# Reading side-chain swaps at a nanobody interface

The target was a dinitrogenase iron-molybdenum cofactor biosynthesis domain-containing protein from Sphingomonadaceae, or possibly one domain of it: MSHSALSRPEPSARTALLVTHSHEGTVLCPFFSKCDGLLIIDPDNGSREFRAREDDTPDAMCDLILKTGVHRLVLGFIGGPAAQKLRAAGIDIRLGSGALAVDELVIGFDDLPAAWAHPDGACADQ

The starting binder was a 119-residue nanobody: QVQLVESGGGLVQAGGSLRLSCAASGSISSKNLMGWYRQAPGKQRELVATINKSGGAIYADSVKGRFTISRDNAKNTVYLQMNSLKPEDTAVYYCRHVNFGGFIVTPYWGQGTQVTVSS

The two are predicted to dock like this:
């Protein structure tokens, strides 16, 4: 008799990364406001989606991230106000490194350092 | 510092198999990734496979279905089972270990082991 674990909604593993396209391919972008857009990877089924940025402001990038519905975000750097806005929407923000491929950042997500918003707001622990 | 010792490389005929091992020692972070890159003559070093501590793994498209990465967390050792080898798999294979600590992501590299696949 197979044992069935209690069914419950699993958190989505869909992960957004701020990326830029180079001759070497799609890589993590070090700058929040100068990336080419978002790469969204679902490691459970391997699907990939790219959403291009149309504006280069931090607010536009935050809006783009929020529209994806992801809860997992990897980027190189983020300022306090943007981090606070995204965390208030339930997004887990992690700092990545250009030393890792985008797919490595996704499978290493839980081990990436959390992005702390600067304490000029009431930012809670991640 | 982390030291990495690769083993298991060698010469094999096309269609054959090899198993690479890499043992990590030194200042191993409890949060880490381990994996394999390779570099063929005249080419850039490329990712082959990476595995996290929970067993989640990713593979280059060129090796999917033929290569399997695994790890033994107690031994801090990563393995690459390479099946159905082709001449284009010929390369120096480098073990790569990534420590996650604080705000720092630190990669470490092995010295490499040669894999040669003859036709």
């Amino acid at each position: 008799m197979s044992h069935s674990a209690l069914s419950r909604p699993e958190p989505s593993a869909r992960t957004a990364l701020l990326v830029t396209h180079s001759h070497e391919g799609t890589v993590l972008c070090p700058f929040f406001s100068k990336c080419d857009g978002l790469l969204i990877i679902d490691p459970d089924n391997g699907s990939r989606e790219f959403r291009a940025r149309e504006d280069d402001t931090p607010d536009a990038m935050c809006d783009l991230i929020l529209k994806t519905g992801v809860h997992r975000l990897v980027l190189g750097f983020i300022g306090g106000p943007a981090a606070q806005k995204l965390r208030a929407a339930g997004i887990d923000i992690r700092l990545g490194s250009g030393a890792l491929a985008v797919d490595e950042l996704v499978i290493g997500f839980d081990d990436l350092p959390a992005a702390w918003a600067h304490p000029d707001g009431a930012c809670a622990d991640q | 510092q982390v030291q990495l010792v690769e083993s298991g490389g060698g010469l094999v005929q096309a269609g054959g198999s090899l198993r690479l091992s890499c043992a990590a020692s030194g200042s191993i972070s409890s949060k880490n990734l381990m994996g394999w890159y390779r570099q063929a003559p005249g080419k850039q070093r490329e990712l082959v496979a990476t595995i996290n501590k929970s067993g989640g793994a990713i593979y280059a498209d060129s090796v999917k279905g033929r290569f399997t990465i695994s790890r033994d967390n107690a031994k801090n050792t990563v393995y690459l089972q390479m099946n159905s080898l082709k001449p284009e798999d010929t390369a120096v294979y480098y073990c790569r270990h990534v420590n996650f600590g604080g705000f720092i992501v630190t990669p470490y590299w092995g010295q490499g082991t040669q894999v040669t696949v003859s036709s």

The site centered on a helical stretch of the target containing D103, E104, I107, G108 and D111, flanked by loop residues L100 and L112. Binder R96 formed a salt bridge with target E104, to which binder Y37 and T50 hydrogen-bonded. Binder L33, T50, N52 and I58 surrounded target I107, while CDR3 residues V98, F100 and V105 covered target L100.

All structures were computed, and each outcome came from comparing modelled interfaces rather than from measurement. Numbering runs sequentially along each chain, without an antibody scheme. Every swap was on the binder, and each design was built on and compared with the best so far, called the reference.

## 1. N32L and L33F

With N32L and L33F, predicted affinity fell sharply. Binder L33 had rested against target E104, I107 and G108, whereas phenylalanine met target L100, G108, D111 and L112 in a shifted pose. Binder position 32 lost a faint contact with target D111. The ring may have been too bulky for the original fit, though neither swap was tested alone.

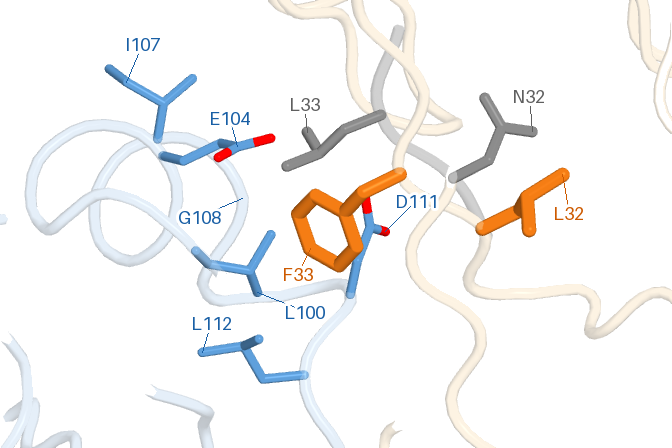
L33F and N32L near target E104, I107 and D111, with old side chains gray, new ones orange and target residues blue. The close-ups each come from a single predicted structure, whose polar contacts are dashed; some don't hold up in repeat predictions, and the text doesn't count them.

## 2. R96M and G102L

R96M with G102L was predicted to impair binding severely, and the binder could not be placed reliably. Methionine lacks the charge that had paired binder R96 with target E104. That seemed the likelier cause, since binder G102 had only grazed target P113.

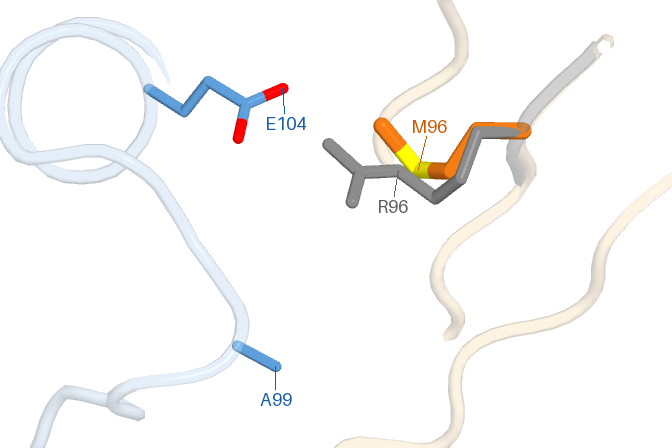
R96M laid onto the reference pose beside target A99 and E104.

## 3. I51F, R96Y and G102P

Predicted binding was much weaker after I51F, R96Y and G102P, with no dependable pose. Tyrosine could not reproduce the salt bridge to target E104. Binder I51 and G102 had made only marginal contacts, although replacing them might have disturbed the loops.

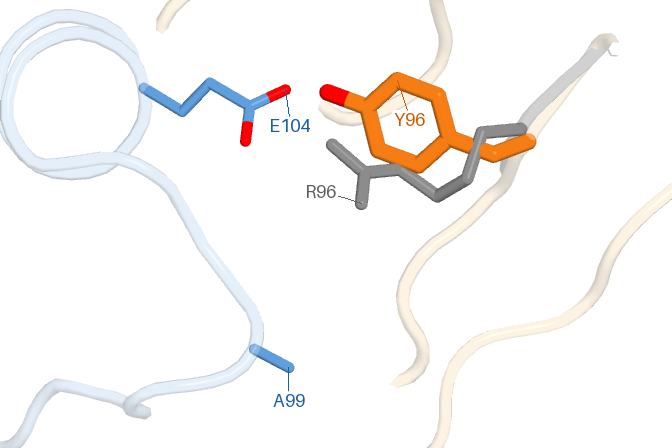
R96Y superimposed on the reference pose, with target A99 and E104.

## 4. T50Y, I51K and I58V

Combining T50Y, I51K and I58V made predicted affinity fall steeply and left the pose uncertain. Binder T50 had hydrogen-bonded to target E104 and touched target I107, so tyrosine may have crowded the helix. Valine also shortened the side chain covering target D103 and I107, while lysine added charge at a position that usually faces the nanobody core.

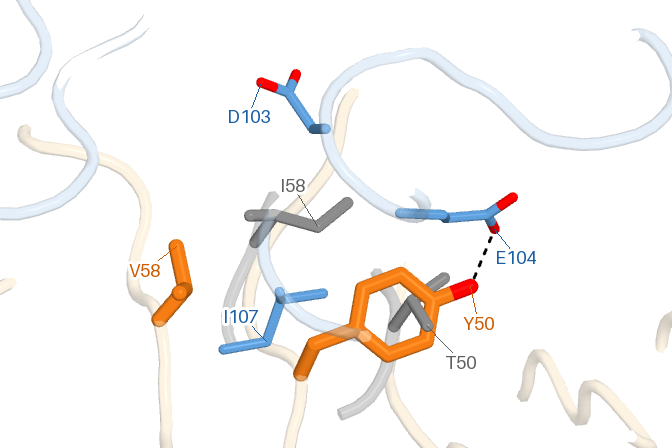
T50Y and I58V with target D103, E104 and I107.

## 5. G101S and V105P

G101S and V105P left predicted binding essentially unchanged and were not kept. Binder position 101 had no persistent contact before or after. Proline lost valine's contact with target S97 but still met target L100, suggesting that either compact nonpolar residue could serve there.

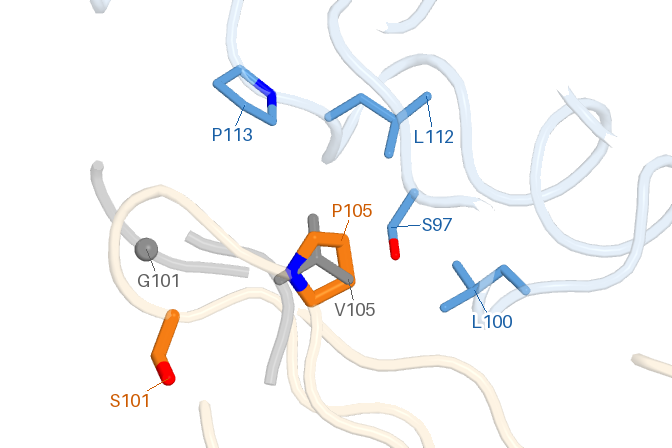
V105P and G101S with target S97, L100, L112 and P113.

## 6. T50H, I58K and R96H

The design carrying T50H, I58K and R96H had far weaker predicted binding and no trustworthy pose. Histidine is shorter than arginine and mostly neutral, making it a doubtful partner for target E104. The other swaps put a ring and a charge where binder T50 and I58 had met hydrophobic target I107. Any of these could have contributed.

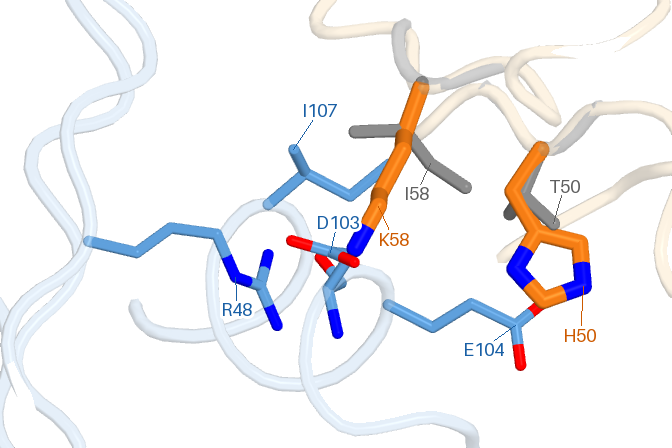
I58K and T50H laid onto the reference pose near target R48, D103, E104 and I107.

## 7. N52T and G102W

Predicted affinity held about level with N52T and G102W, so the reference stayed. Binder N52 had hydrogen-bonded to the backbone of target I107, whereas threonine packed against that residue. Binder W102 only skimmed target P113 and A117, and binder L33 lost its helix contacts. The contacts did not explain why these losses cost so little.

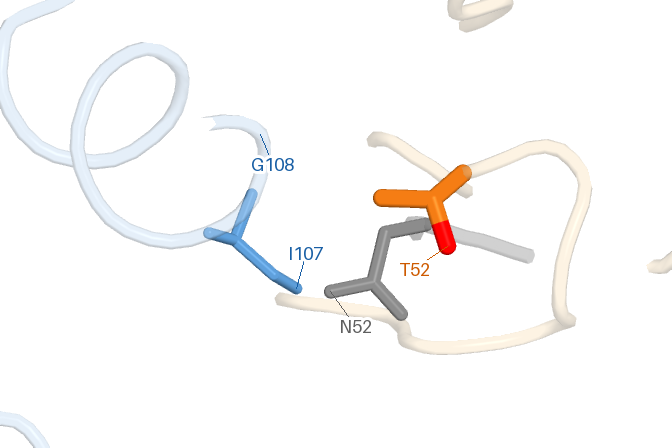
N52T beside target I107 and G108.

## 8. K53T and F103R

K53T and F103R were predicted to improve binding, and this design became the reference. Neither new residue held a lasting contact, and binder F103 had merely brushed target P113. Elsewhere, binder F100 gained target G108 and binder V105 lost target S97. Arginine might suit an exposed position near an acidic site, but the contacts offered no clear explanation.

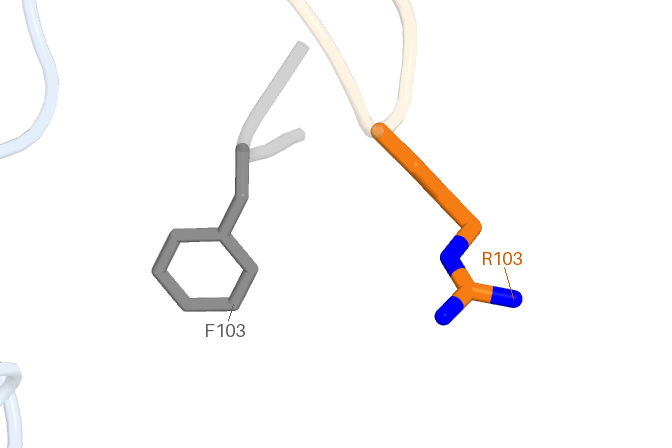
F103R, with the old binder laid onto the new pose and no target residue close enough to draw.

## 9. N32K, L33K and F100L

Against the new reference, N32K, L33K and F100L gave much weaker predicted binding, without a reliable pose. Lysines might look attractive beside an acidic helix, but binder L33 had lain against nonpolar target I107 and G108. Leucine also removed the ring that had spanned target L100, G108, D111 and L112. Poorer packing was plausible at either position.

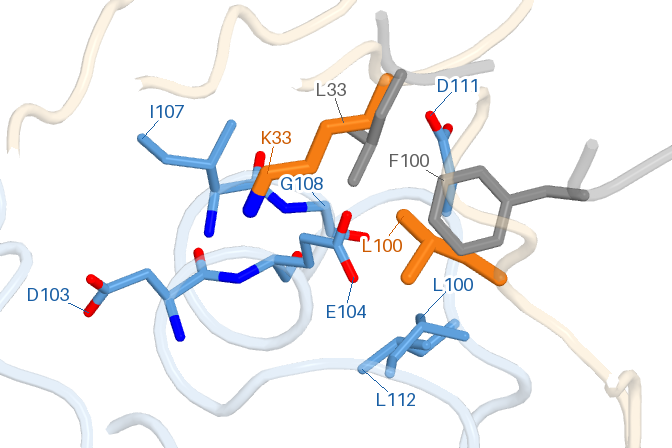
F100L and L33K placed on the reference pose near target L100, I107, G108, D111 and L112.

## 10. N32S, R96K and F100W

Predicted affinity fell a long way with N32S, R96K and F100W. Lysine kept the salt bridge to target E104 but lost arginine's hydrogen bond to the backbone of target A99. Tryptophan gained a backbone hydrogen bond at target D111 while losing target G108. Binder S32 made no stable contact, and binder Y37 stopped packing against target E104. Preserving the charge pair was apparently not enough in this combination.

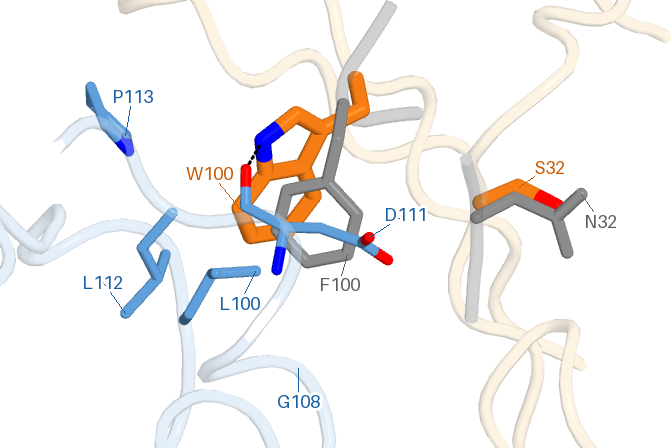
F100W and N32S with target L100, G108, D111 and L112.

## 11. T50K and V98K

The pair T50K and V98K was predicted to impair binding greatly, and no convincing complex emerged. Binder T50 had sat against target E104 and I107, and binder V98 against target L100. Burying long, charged side chains there probably cost more than nearby acids could repay.

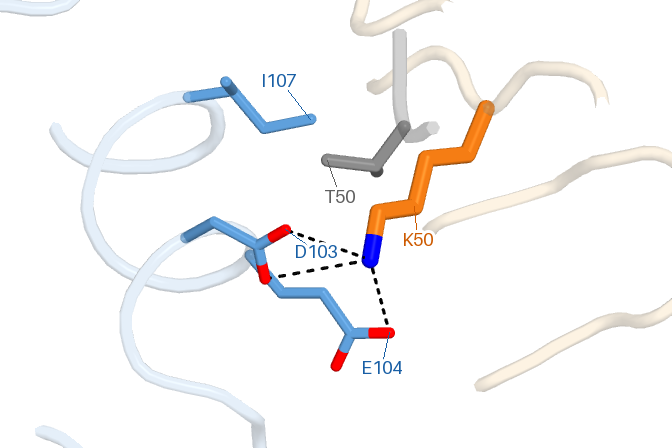
T50K with target D103, E104 and I107.

## 12. V98T and F100W

After V98T and F100W, predicted binding was far weaker. Threonine hydrogen-bonded to target E104, and binder Q44 gained a bond to the backbone of target H23. However, both swapped positions lost target L100, and binder L33, Y37 and T50 each lost some helix packing. The added hydrogen bonds seemed a poor trade for that coverage.

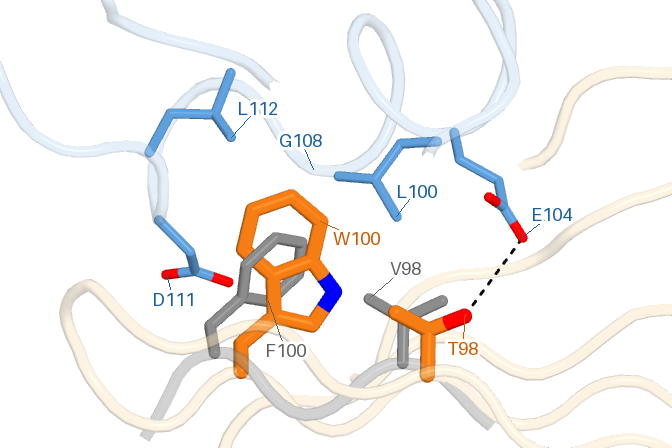
F100W and V98T near target L100, E104, D111 and L112.

## 13. L33V, A57S and I58L

With L33V, A57S and I58L, predicted affinity rose, and all three swaps entered the reference. Binder L58 kept target D103, V106 and I107 and reached target I41 instead of P43. Binder V33 retained only target I107, binder S57 remained peripheral, and binder T50 lost its packing against target E104. A better hydrophobic fit around the helix was plausible, but no single swap could be credited.

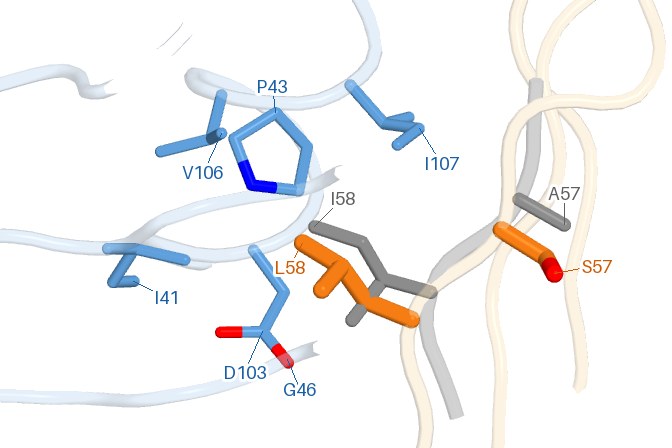
I58L and A57S with target I41, P43, D103, V106 and I107.

## 14. G56M and F100Y

G56M and F100Y made little difference to predicted affinity and were not carried forward. Methionine reached target P43 and I107, where glycine had made almost no contact. Tyrosine hydrogen-bonded to the backbone of target E104 and touched target G108, but lost target L100. Gains and losses may have cancelled.

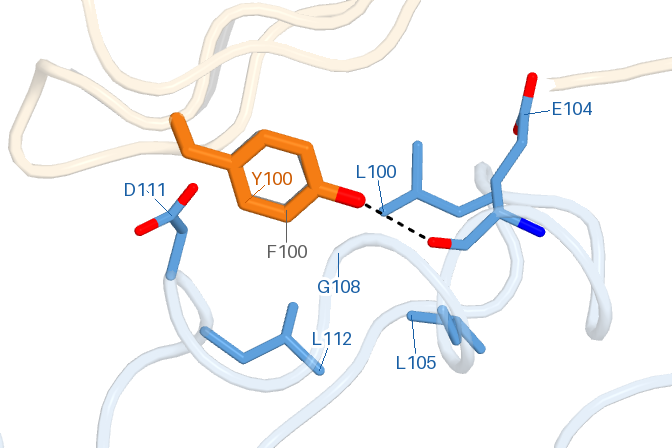
F100Y among target L100, E104, G108, D111 and L112.

## 15. N52Q, S57D and Y59E

Predicted binding became much weaker with N52Q, S57D and Y59E, and the binder's placement was unresolved. The longer glutamine may have disrupted the hydrogen bond from binder N52 to the backbone of target I107. The other swaps added negative charge at the rim, where target D103 could have repelled it.

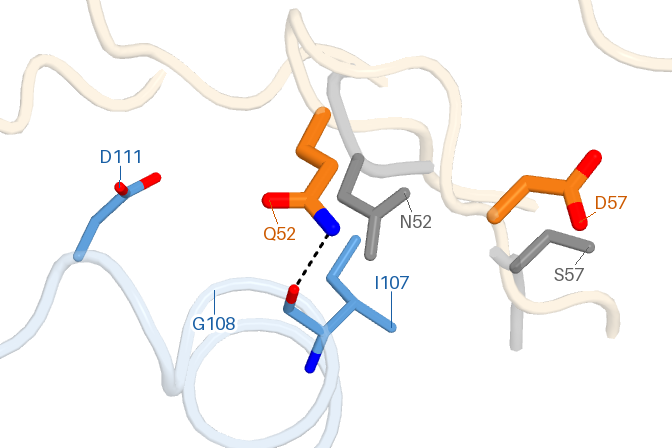
N52Q and S57D with target I107, G108 and D111.

## 16. Y59H, R96D and R103G

Together, Y59H, R96D and R103G were predicted to impair binding heavily. Aspartate gave up arginine's bonds to target A99 and E104 and put a negative charge beside that glutamate. Binder positions 59 and 103 had hardly engaged the target, so the charge reversal was the most likely cause.

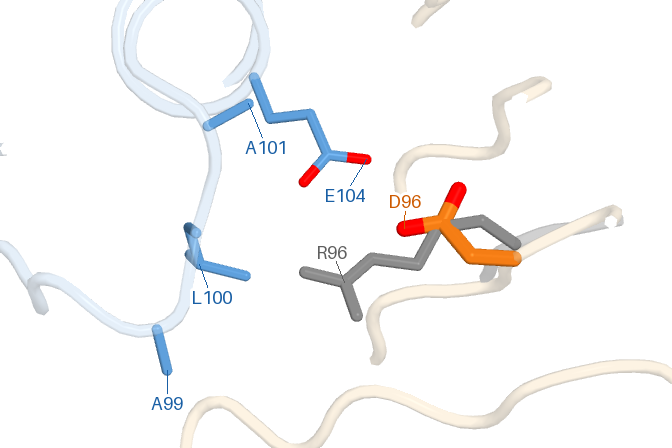
R96D beside target A99, L100, A101 and E104.

## 17. M34R, G101D and R103F

M34R, G101D and R103F produced no appreciable change in predicted binding, and the reference stood. Binder positions 34 and 101 stayed out of regular contact, while the restored phenylalanine rested on target P113. This argued against a strict need for arginine at binder position 103.

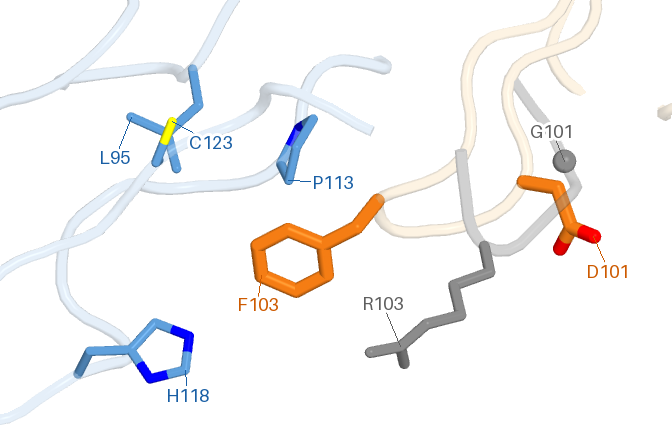
R103F and G101D near target L95, P113, H118 and C123, with the old binder laid onto the new pose.

## 18. L58N and R96Y

Predicted affinity fell drastically with L58N and R96Y, leaving no credible pose. Asparagine put a polar group where leucine had covered target I41, V106 and I107, and tyrosine removed the charge facing target E104. Both regions probably suffered.

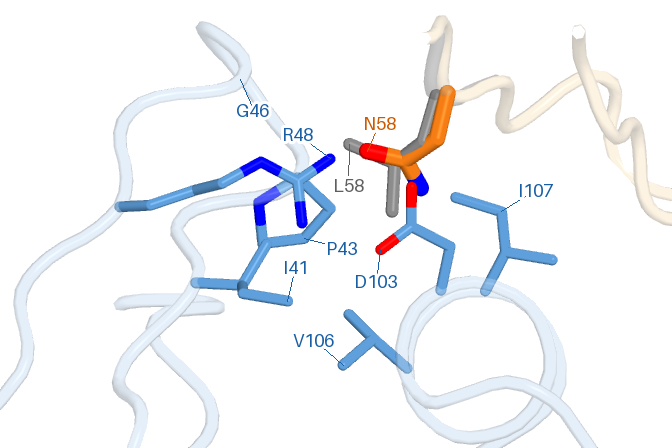
L58N laid onto the reference pose near target I41, D103, V106 and I107.

## The best design and what the predictions favor

Design 13 was the best overall, carrying L33V, K53T, A57S, I58L and F103R. Its interface was confidently modelled, and its predicted binding was far stronger than the starting binder's.

Its sequence was: QVQLVESGGGLVQAGGSLRLSCAASGSISSKNVMGWYRQAPGKQRELVATINTSGGSLYADSVKGRFTISRDNAKNTVYLQMNSLKPEDTAVYYCRHVNFGGRIVTPYWGQGTQVTVSS

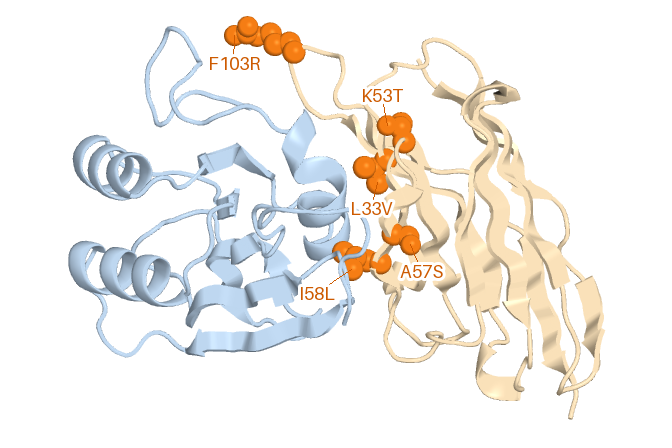
The final complex, with the target pale blue, the binder pale orange and side chains that differ from the start as orange spheres.

The predictions favor a charge pair surrounded by close nonpolar packing. Arginine at binder position 96 reached both target E104 and the backbone of target A99, with binder Y37 also hydrogen-bonding to the glutamate. Every design replacing that arginine, even with lysine, had much weaker predicted binding, although each carried other swaps.

Around target I107, the predictions favor a modest aliphatic residue at binder position 33, a small threonine at 50, asparagine or threonine at 52, and a hydrophobic residue such as leucine at 58. Over target L100, D111 and L112, they favor compact nonpolar residues at binder positions 98 and 105 and phenylalanine or tyrosine at 100. Binder positions 101 to 103 appeared more permissive.

The changes to avoid, as far as combined swaps could show, were bulky residues at binder positions 33 and 50, tryptophan at 100, charged or polar residues in the hydrophobic contacts, and an acid facing target E104. Despite the site's acidity, the predictions favor preserving its packing over adding lysines to it.